Mutating a minibinder against a flagellar biosynthesis protein

The target was a flagellar biosynthesis protein from Eubacteriales, or possibly one domain of it. Its binding site combined hydrophobic strand residues with neighboring loops, a helix bearing an arginine, and the end of the chain.

Target sequence: MTKIGADFETLLKEQLDKNSGIDKNGGLQFSKHAKERVAQRGIELTPKLMTDLNNAVDKASKKGAKDIVVFDMLNAFIVNVPNKTVVTTMSGNEMRDNVFTNIDAAVIL

Starting minibinder, 89 residues: SLLEEIEKDAEEAYEAIEKGESLKEAVKKLIEKLAKFIYSIQDVIEVYWILGAVFKKKLKKNPEEYEEFKEEMKETVREFFEKKFLANN

Predicted complex (target, then binder):
Amino acid sequence: MTKIGADFETLLKEQLDKNSGIDKNGGLQFSKHAKERVAQRGIELTPKLMTDLNNAVDKASKKGAKDIVVFDMLNAFIVNVPNKTVVTTMSGNEMRDNVFTNIDAAVIL
Amino acid sequence: SLLEEIEKDAEEAYEAIEKGESLKEAVKKLIEKLAKFIYSIQDVIEVYWILGAVFKKKLKKNPEEYEEFKEEMKETVREFFEKKFLANN
Repeated sequence: MTKIGADFETLLKEQLDKNSGIDKNGGLQFSKHAKERVAQRGIELTPKLMTDLNNAVDKASKKGAKDIVVFDMLNAFIVNVPNKTVVTTMSGNEMRDNVFTNIDAAVIL
Repeated sequence: SLLEEIEKDAEEAYEAIEKGESLKEAVKKLIEKLAKFIYSIQDVIEVYWILGAVFKKKLKKNPEEYEEFKEEMKETVREFFEKKFLANN
């Protein structure tokens, strides 16, 4: 049972409900694995970060990309564009533990 | 090692900046020098993170200069990545 995943969806849904009629998340979702990484790494999903991620996904979608990496100097986010889903996140020392395959584009924040 | 080479090149670029080379030219030369180590998207990200760490430490006392470094770095790496990896297949 993914109690952490349920808490994350509850918090996100509450934020969307408070801003009725506003798609501040842009339909971007996080997989179970990505949610666990966000919690474990203490990644703050600030409104600015969420805006930047959504903009990157929108740009990639217009170019027909399927899988992208969005990164800054702290974190990388692997995103499946058609499903608008963050598949995983990683930071600094974790690059070698994860192999990127079939990445169509990279977006620098 | 690769990490040692990247850190050495980054430190040389920082020294050039300290001696008066423009930030834009120093970052451009740095990325051109490191191009030989970049074969994949993972290499780009790894280089980017290493350079970020080195310059964050070197420019700790100069937050305005660090912000300028970040913007130059972002633009230079994006241009390099687009030229090297964005053959639209």

None of these binders was made or assayed; all structures and outcomes were computed.

At the start, the binder's third helix laid Gln42, Ile45, Tyr48 and Trp49 across a surface that included target Phe71, Met73, Met95 and Phe100. Its fourth helix brought Lys74 and Val77 against target Ile108. Each step mutated the incumbent, the best design so far, and was judged against it.

Step 1 tried Trp49Met, and the predicted verdict was neutral. Methionine gave up tryptophan's hydrogen bond to the backbone of target Asp72 but still touched target Met73, Leu74 and Gly92. A flexible nonpolar chain apparently could stand in for the ring. The starting design remained the incumbent.

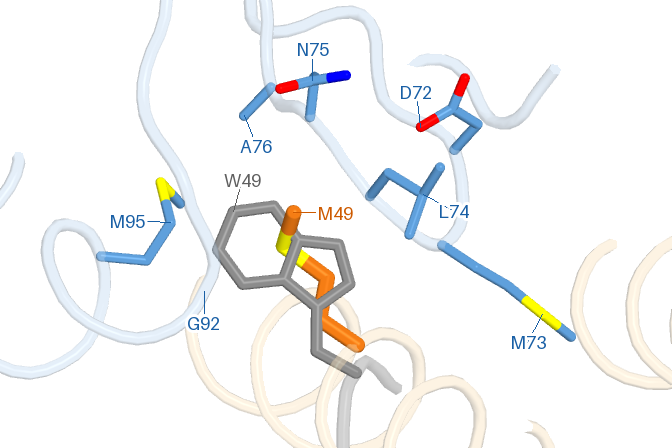
Trp49Met near target Asp72, Met73, Leu74 and Gly92, with the old side chain gray, the new one orange and target residues blue. Only one of the repeated predictions is pictured each time, with dashes for its possible hydrogen bonds; some don't hold up in repeat predictions, and the text doesn't count them.

In step 2, Lys74Met/Arg78Met appeared to leave the modelled binder worse at binding. Lys74 had rested against target Ile108 and Leu109, while Arg78 had grazed that isoleucine. The variant could not be placed reliably, and although both mutations removed a positive charge, neither could be blamed alone.

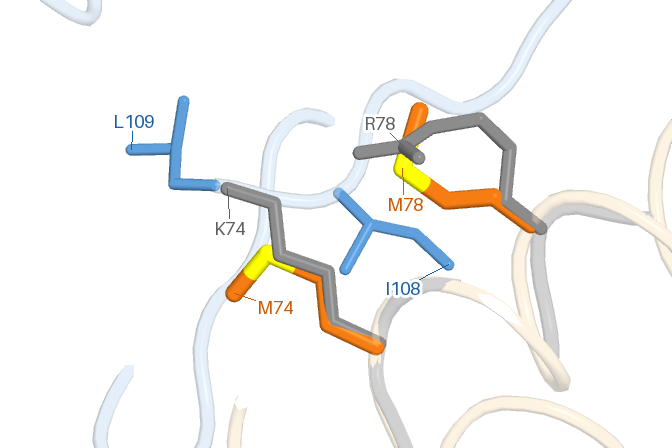
Lys74Met/Arg78Met laid onto the earlier design's pose, beside target Ile108 and Leu109.

The takeaway for Leu3Glu, step 3, was that predicted binding held steady. Leucine had made no lasting contact, and glutamate only brushed target Arg96, perhaps too lightly for their opposite charges to matter. The incumbent stayed.

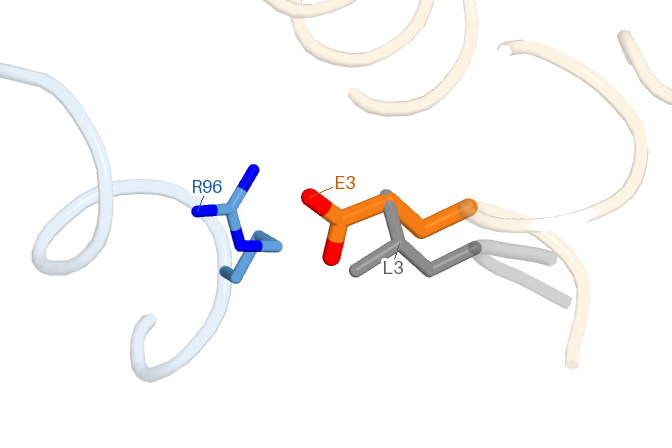
Leu3Glu beside target Arg96.

Step 4 introduced Leu3Glu/Ile45Val/Glu46Phe, and what came out was a predicted improvement and a new incumbent. The smaller Val45 kept target Val69, Phe71 and Met95 but lost target Phe100. Phe46 traded a salt bridge with target Arg96 for packing against that arginine and target Asn93, plausibly because an aromatic ring can lie along an arginine side chain. Leu3Glu had been neutral alone, which pointed to the other mutations or to the combination.

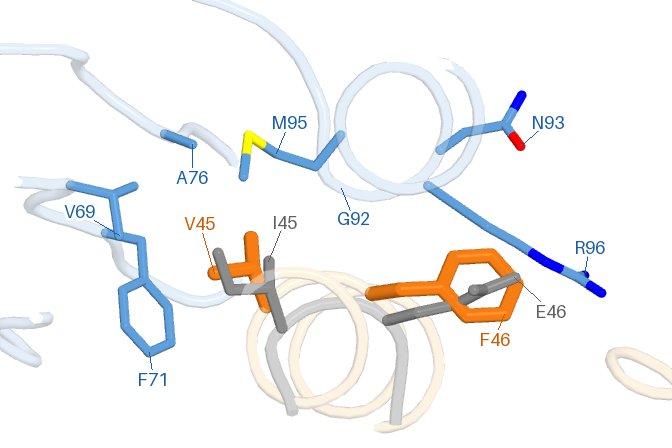
Ile45Val/Glu46Phe among target Val69, Phe71, Asn93, Met95 and Arg96.

The Lys74Ile variant of step 5 was predicted to be a far weaker binder than the incumbent. Lysine had lain against target Ile108 and Leu109; with isoleucine, no dependable pose emerged. Because Leu109 ended the target chain as modelled, lysine's positive charge may have suited the terminal carboxylate in a way no hydrocarbon could.

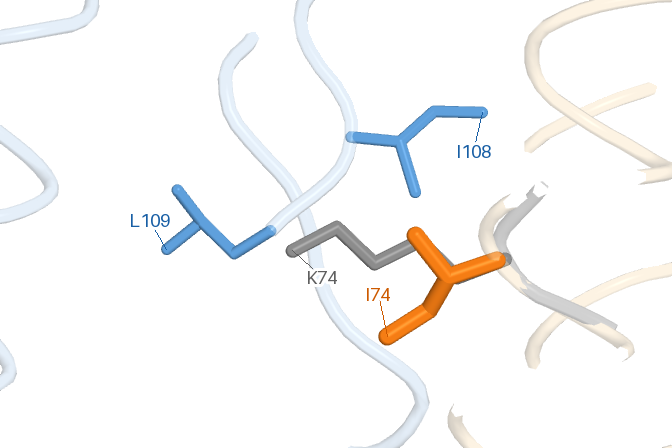
Lys74Ile beside target Ile108 and Leu109.

In step 6, the Phe85Tyr variant looked like a better binder in the model and became the incumbent. Neither ring touched the target consistently, and binder Phe81 lost its contact with target Ala106, so the contacts did not explain the gain.

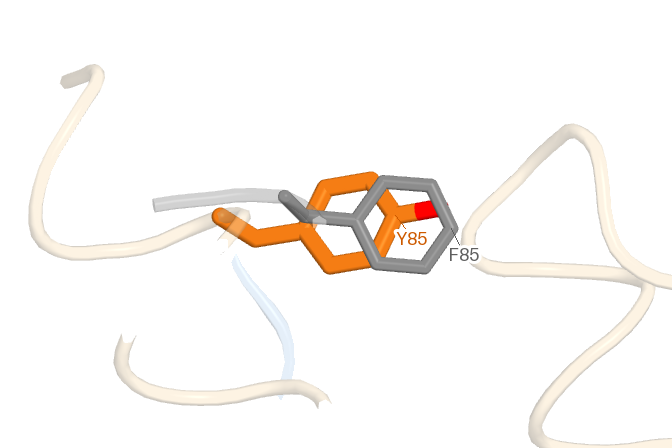
Phe85Tyr, with no target residue near enough to draw.

Step 7 tried Gln42Arg/Tyr48Pro/Arg78His, and the computed verdict was a large loss, with no trustworthy pose. Gln42 and Arg78 had hydrogen-bonded to the target backbone at Phe100 and Ile108 respectively, and Tyr48 had covered target Phe71, Asp72, Met73 and Ile108. Proline removed that ring and tends to break helices, making it a likely culprit, though its effect was not isolated.

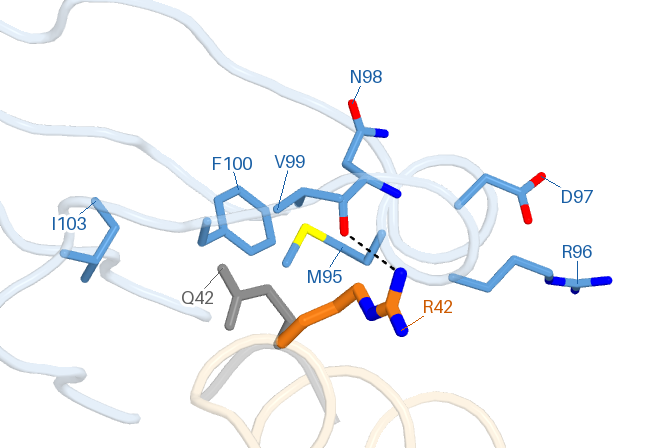
Gln42Arg near target Met95, Asn98, Val99 and Phe100.

In the model, Leu2His appeared to leave the binder better at binding in step 8, and it was kept. Histidine gave up leucine's contact with target Arg96. Meanwhile binder Trp49 gained target Met95 and Arg96, and binder Val45 reached target Phe100, so the benefit may have come indirectly, from the third helix settling differently.

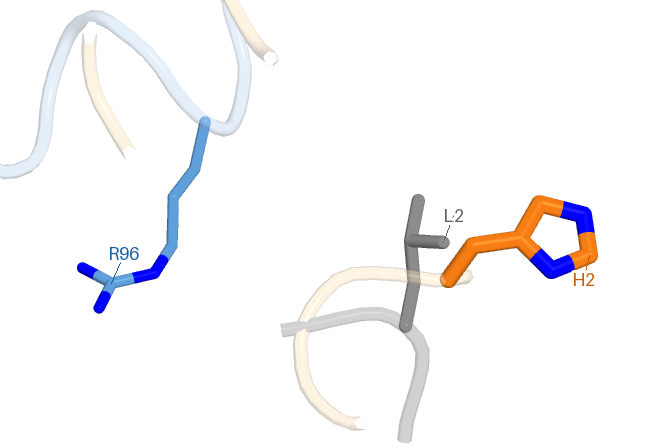
Leu2His beside target Arg96.

For Asn89Met, step 9, the takeaway was that predicted binding deteriorated. The binder's last residue, previously without a stable contact, now reached target Lys59 and Val107. However, binder Lys74 lost a hydrogen bond it had by then formed with the backbone of target Leu109. New packing at the edge may have disturbed the existing fit.

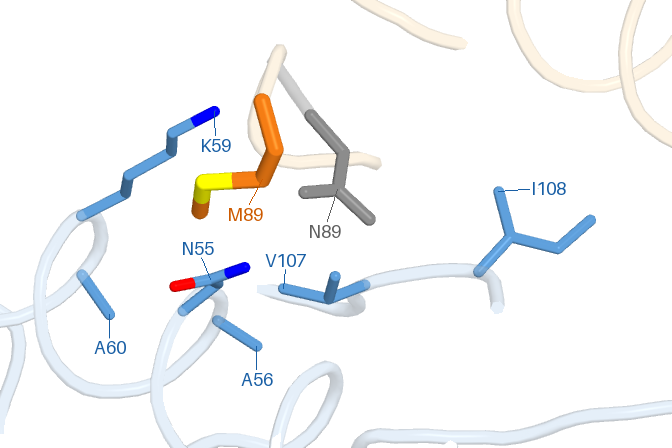
Asn89Met near target Lys59, Val107 and Ile108.

Introducing Lys74His in step 10 brought a steep decline in predicted binding. Histidine still touched target Ile108 but lost both the packing and the hydrogen bond with target Leu109. Shorter than lysine and mostly uncharged, it seemed poorly suited to that chain end.

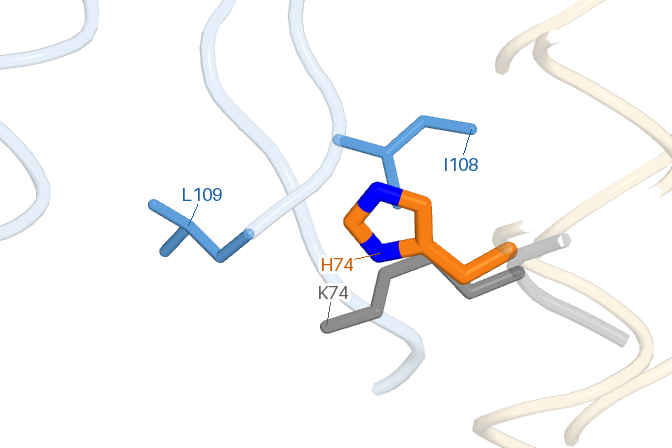
Lys74His beside target Ile108 and Leu109.

The Leu86Ile variant of step 11 was computed to bind about as well as the incumbent and was not adopted. Leucine had touched target Phe71, Ala106 and Ile108, whereas isoleucine held no regular contact, suggesting that this packing was dispensable.

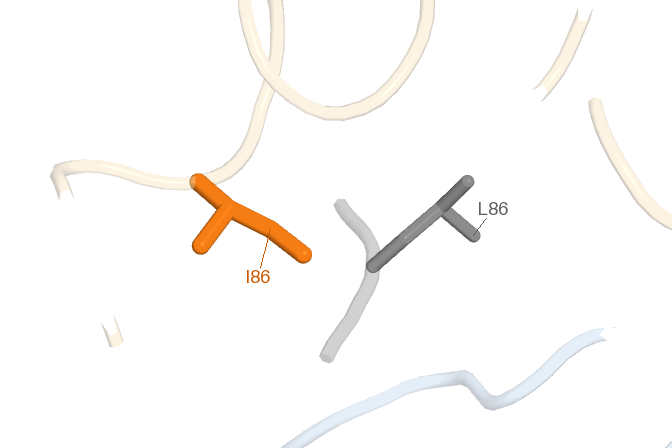
Leu86Ile, with the old binder laid onto the new pose and no target residue close enough to draw.

In step 12, the Lys74Glu/Leu86Asn variant looked like a far worse binder in the prediction. Neither new residue stayed in touch with the target. Since the contacts of binder Leu86 had just seemed expendable, suspicion fell on the charge reversal near target Leu109, although asparagine could have contributed.

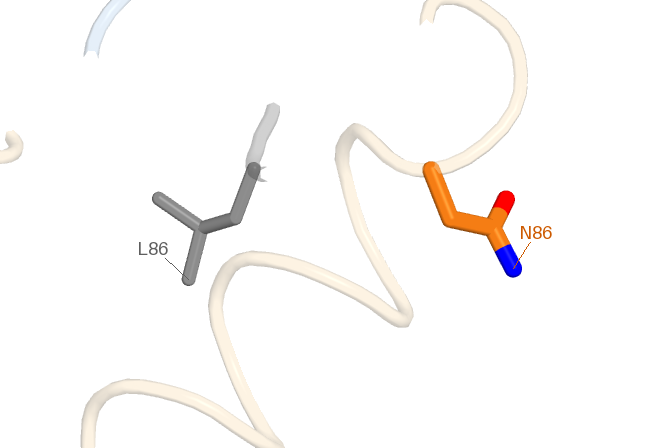
Leu86Asn, with the old binder laid onto the new pose and no target residue within drawing range.

Step 13 tried Lys74Val, and the predicted verdict was a large loss. Like histidine, valine kept target Ile108 and lost target Leu109. Nonpolar contact alone apparently could not replace lysine's reach and charge.

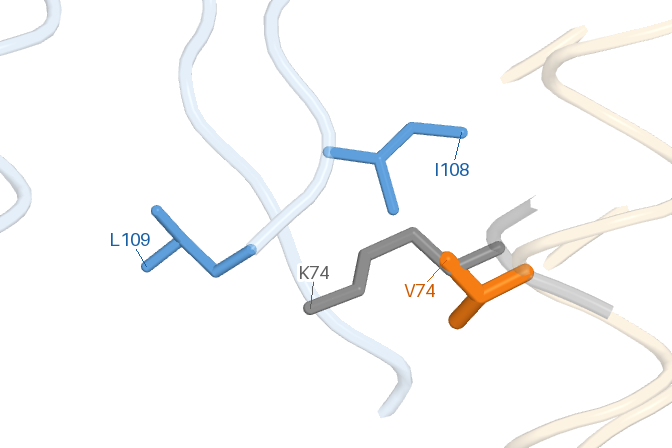
Lys74Val beside target Ile108 and Leu109.

In step 14, Lys56Arg/Ala87Leu appeared to improve modelled binding, and the pair was carried forward. Arg56 grazed target Met73 as well as Leu74, and binder Trp49 gained contact with that leucine. Leu87 lost alanine's backbone hydrogen bond with target Ala106. These shifts did not clearly explain the gain or single out either mutation. Binder Lys74 also lost its hydrogen bond to target Leu109, so that bond alone was unlikely to account for the earlier losses.

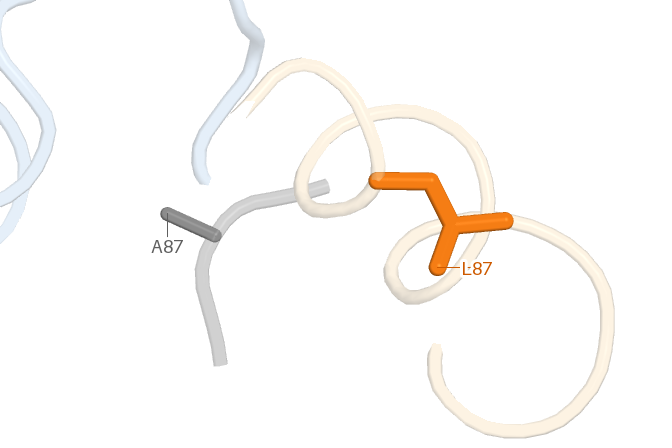
Ala87Leu, with the old binder laid onto the new pose and no target residue near enough to show.

The takeaway for Trp49Met, tried again in step 15, was that predicted binding held steady. Methionine kept target Leu74 and Gly92, lost target Arg96, and picked up others, including target Met73 and Ala76. The exchange seemed even, and the incumbent kept tryptophan.

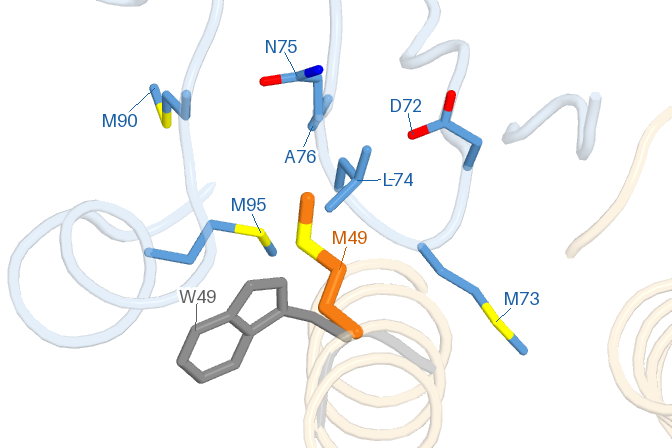
Trp49Met among target Met73, Leu74, Asn75 and Ala76.

Step 16 introduced Glu12Lys/Trp49Met/Met73Leu and produced no real shift in predicted binding, leaving the incumbent in place. Binder position 12 made no persistent contact with either charge, and Met49 again lay along the target around Asn75 and Ala76. Binder Leu73 touched target Met73 as its predecessor had, consistent with a conservative nonpolar swap.

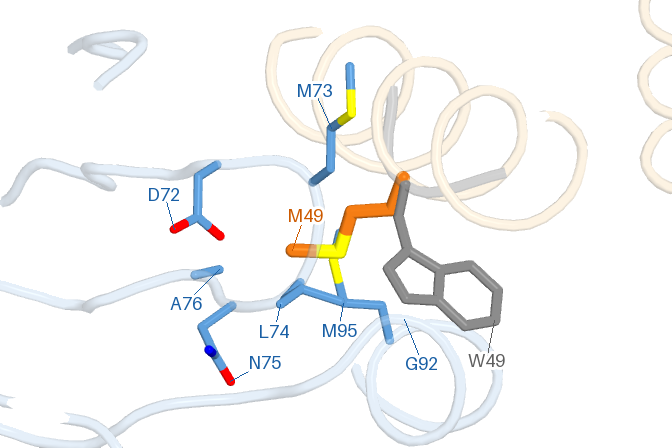
Trp49Met near target Met73, Asn75, Ala76, Gly92 and Met95.

The best design was therefore that of step 14, predicted to bind far better than the start, with a confidently modelled interface. It carried Leu2His/Leu3Glu/Ile45Val/Glu46Phe/Lys56Arg/Phe85Tyr/Ala87Leu.

Final sequence: SHEEEIEKDAEEAYEAIEKGESLKEAVKKLIEKLAKFIYSIQDVVFVYWILGAVFRKKLKKNPEEYEEFKEEMKETVREFFEKKYLLNN

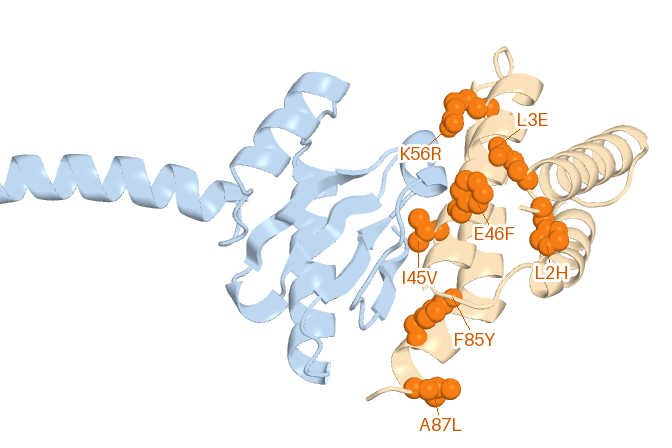
The final complex, with the target pale blue, the binder pale orange and side chains that differ from the start as orange spheres.

Overall, the predictions favored a largely nonpolar face on the binder's third helix, with Val44, Val45 and Tyr48 around target Phe71, and Ile41 against target Ile103 and Ala105. Binder Gln42 added hydrogen bonds to the target backbone at Asn98 and Phe100. Target Arg96 took a ring from binder Phe46 and a salt bridge from binder Glu3, though neither was shown to help alone. Binder position 49 accepted tryptophan or methionine.

The clearest predicted preference was for a long, positively charged lysine at binder position 74, against target Ile108 and Leu109. Every variant that replaced it fared worse, although the preference might depend on the target chain ending there. The predictions also argued against methionine at binder position 89 and against the combination that put proline into the third helix.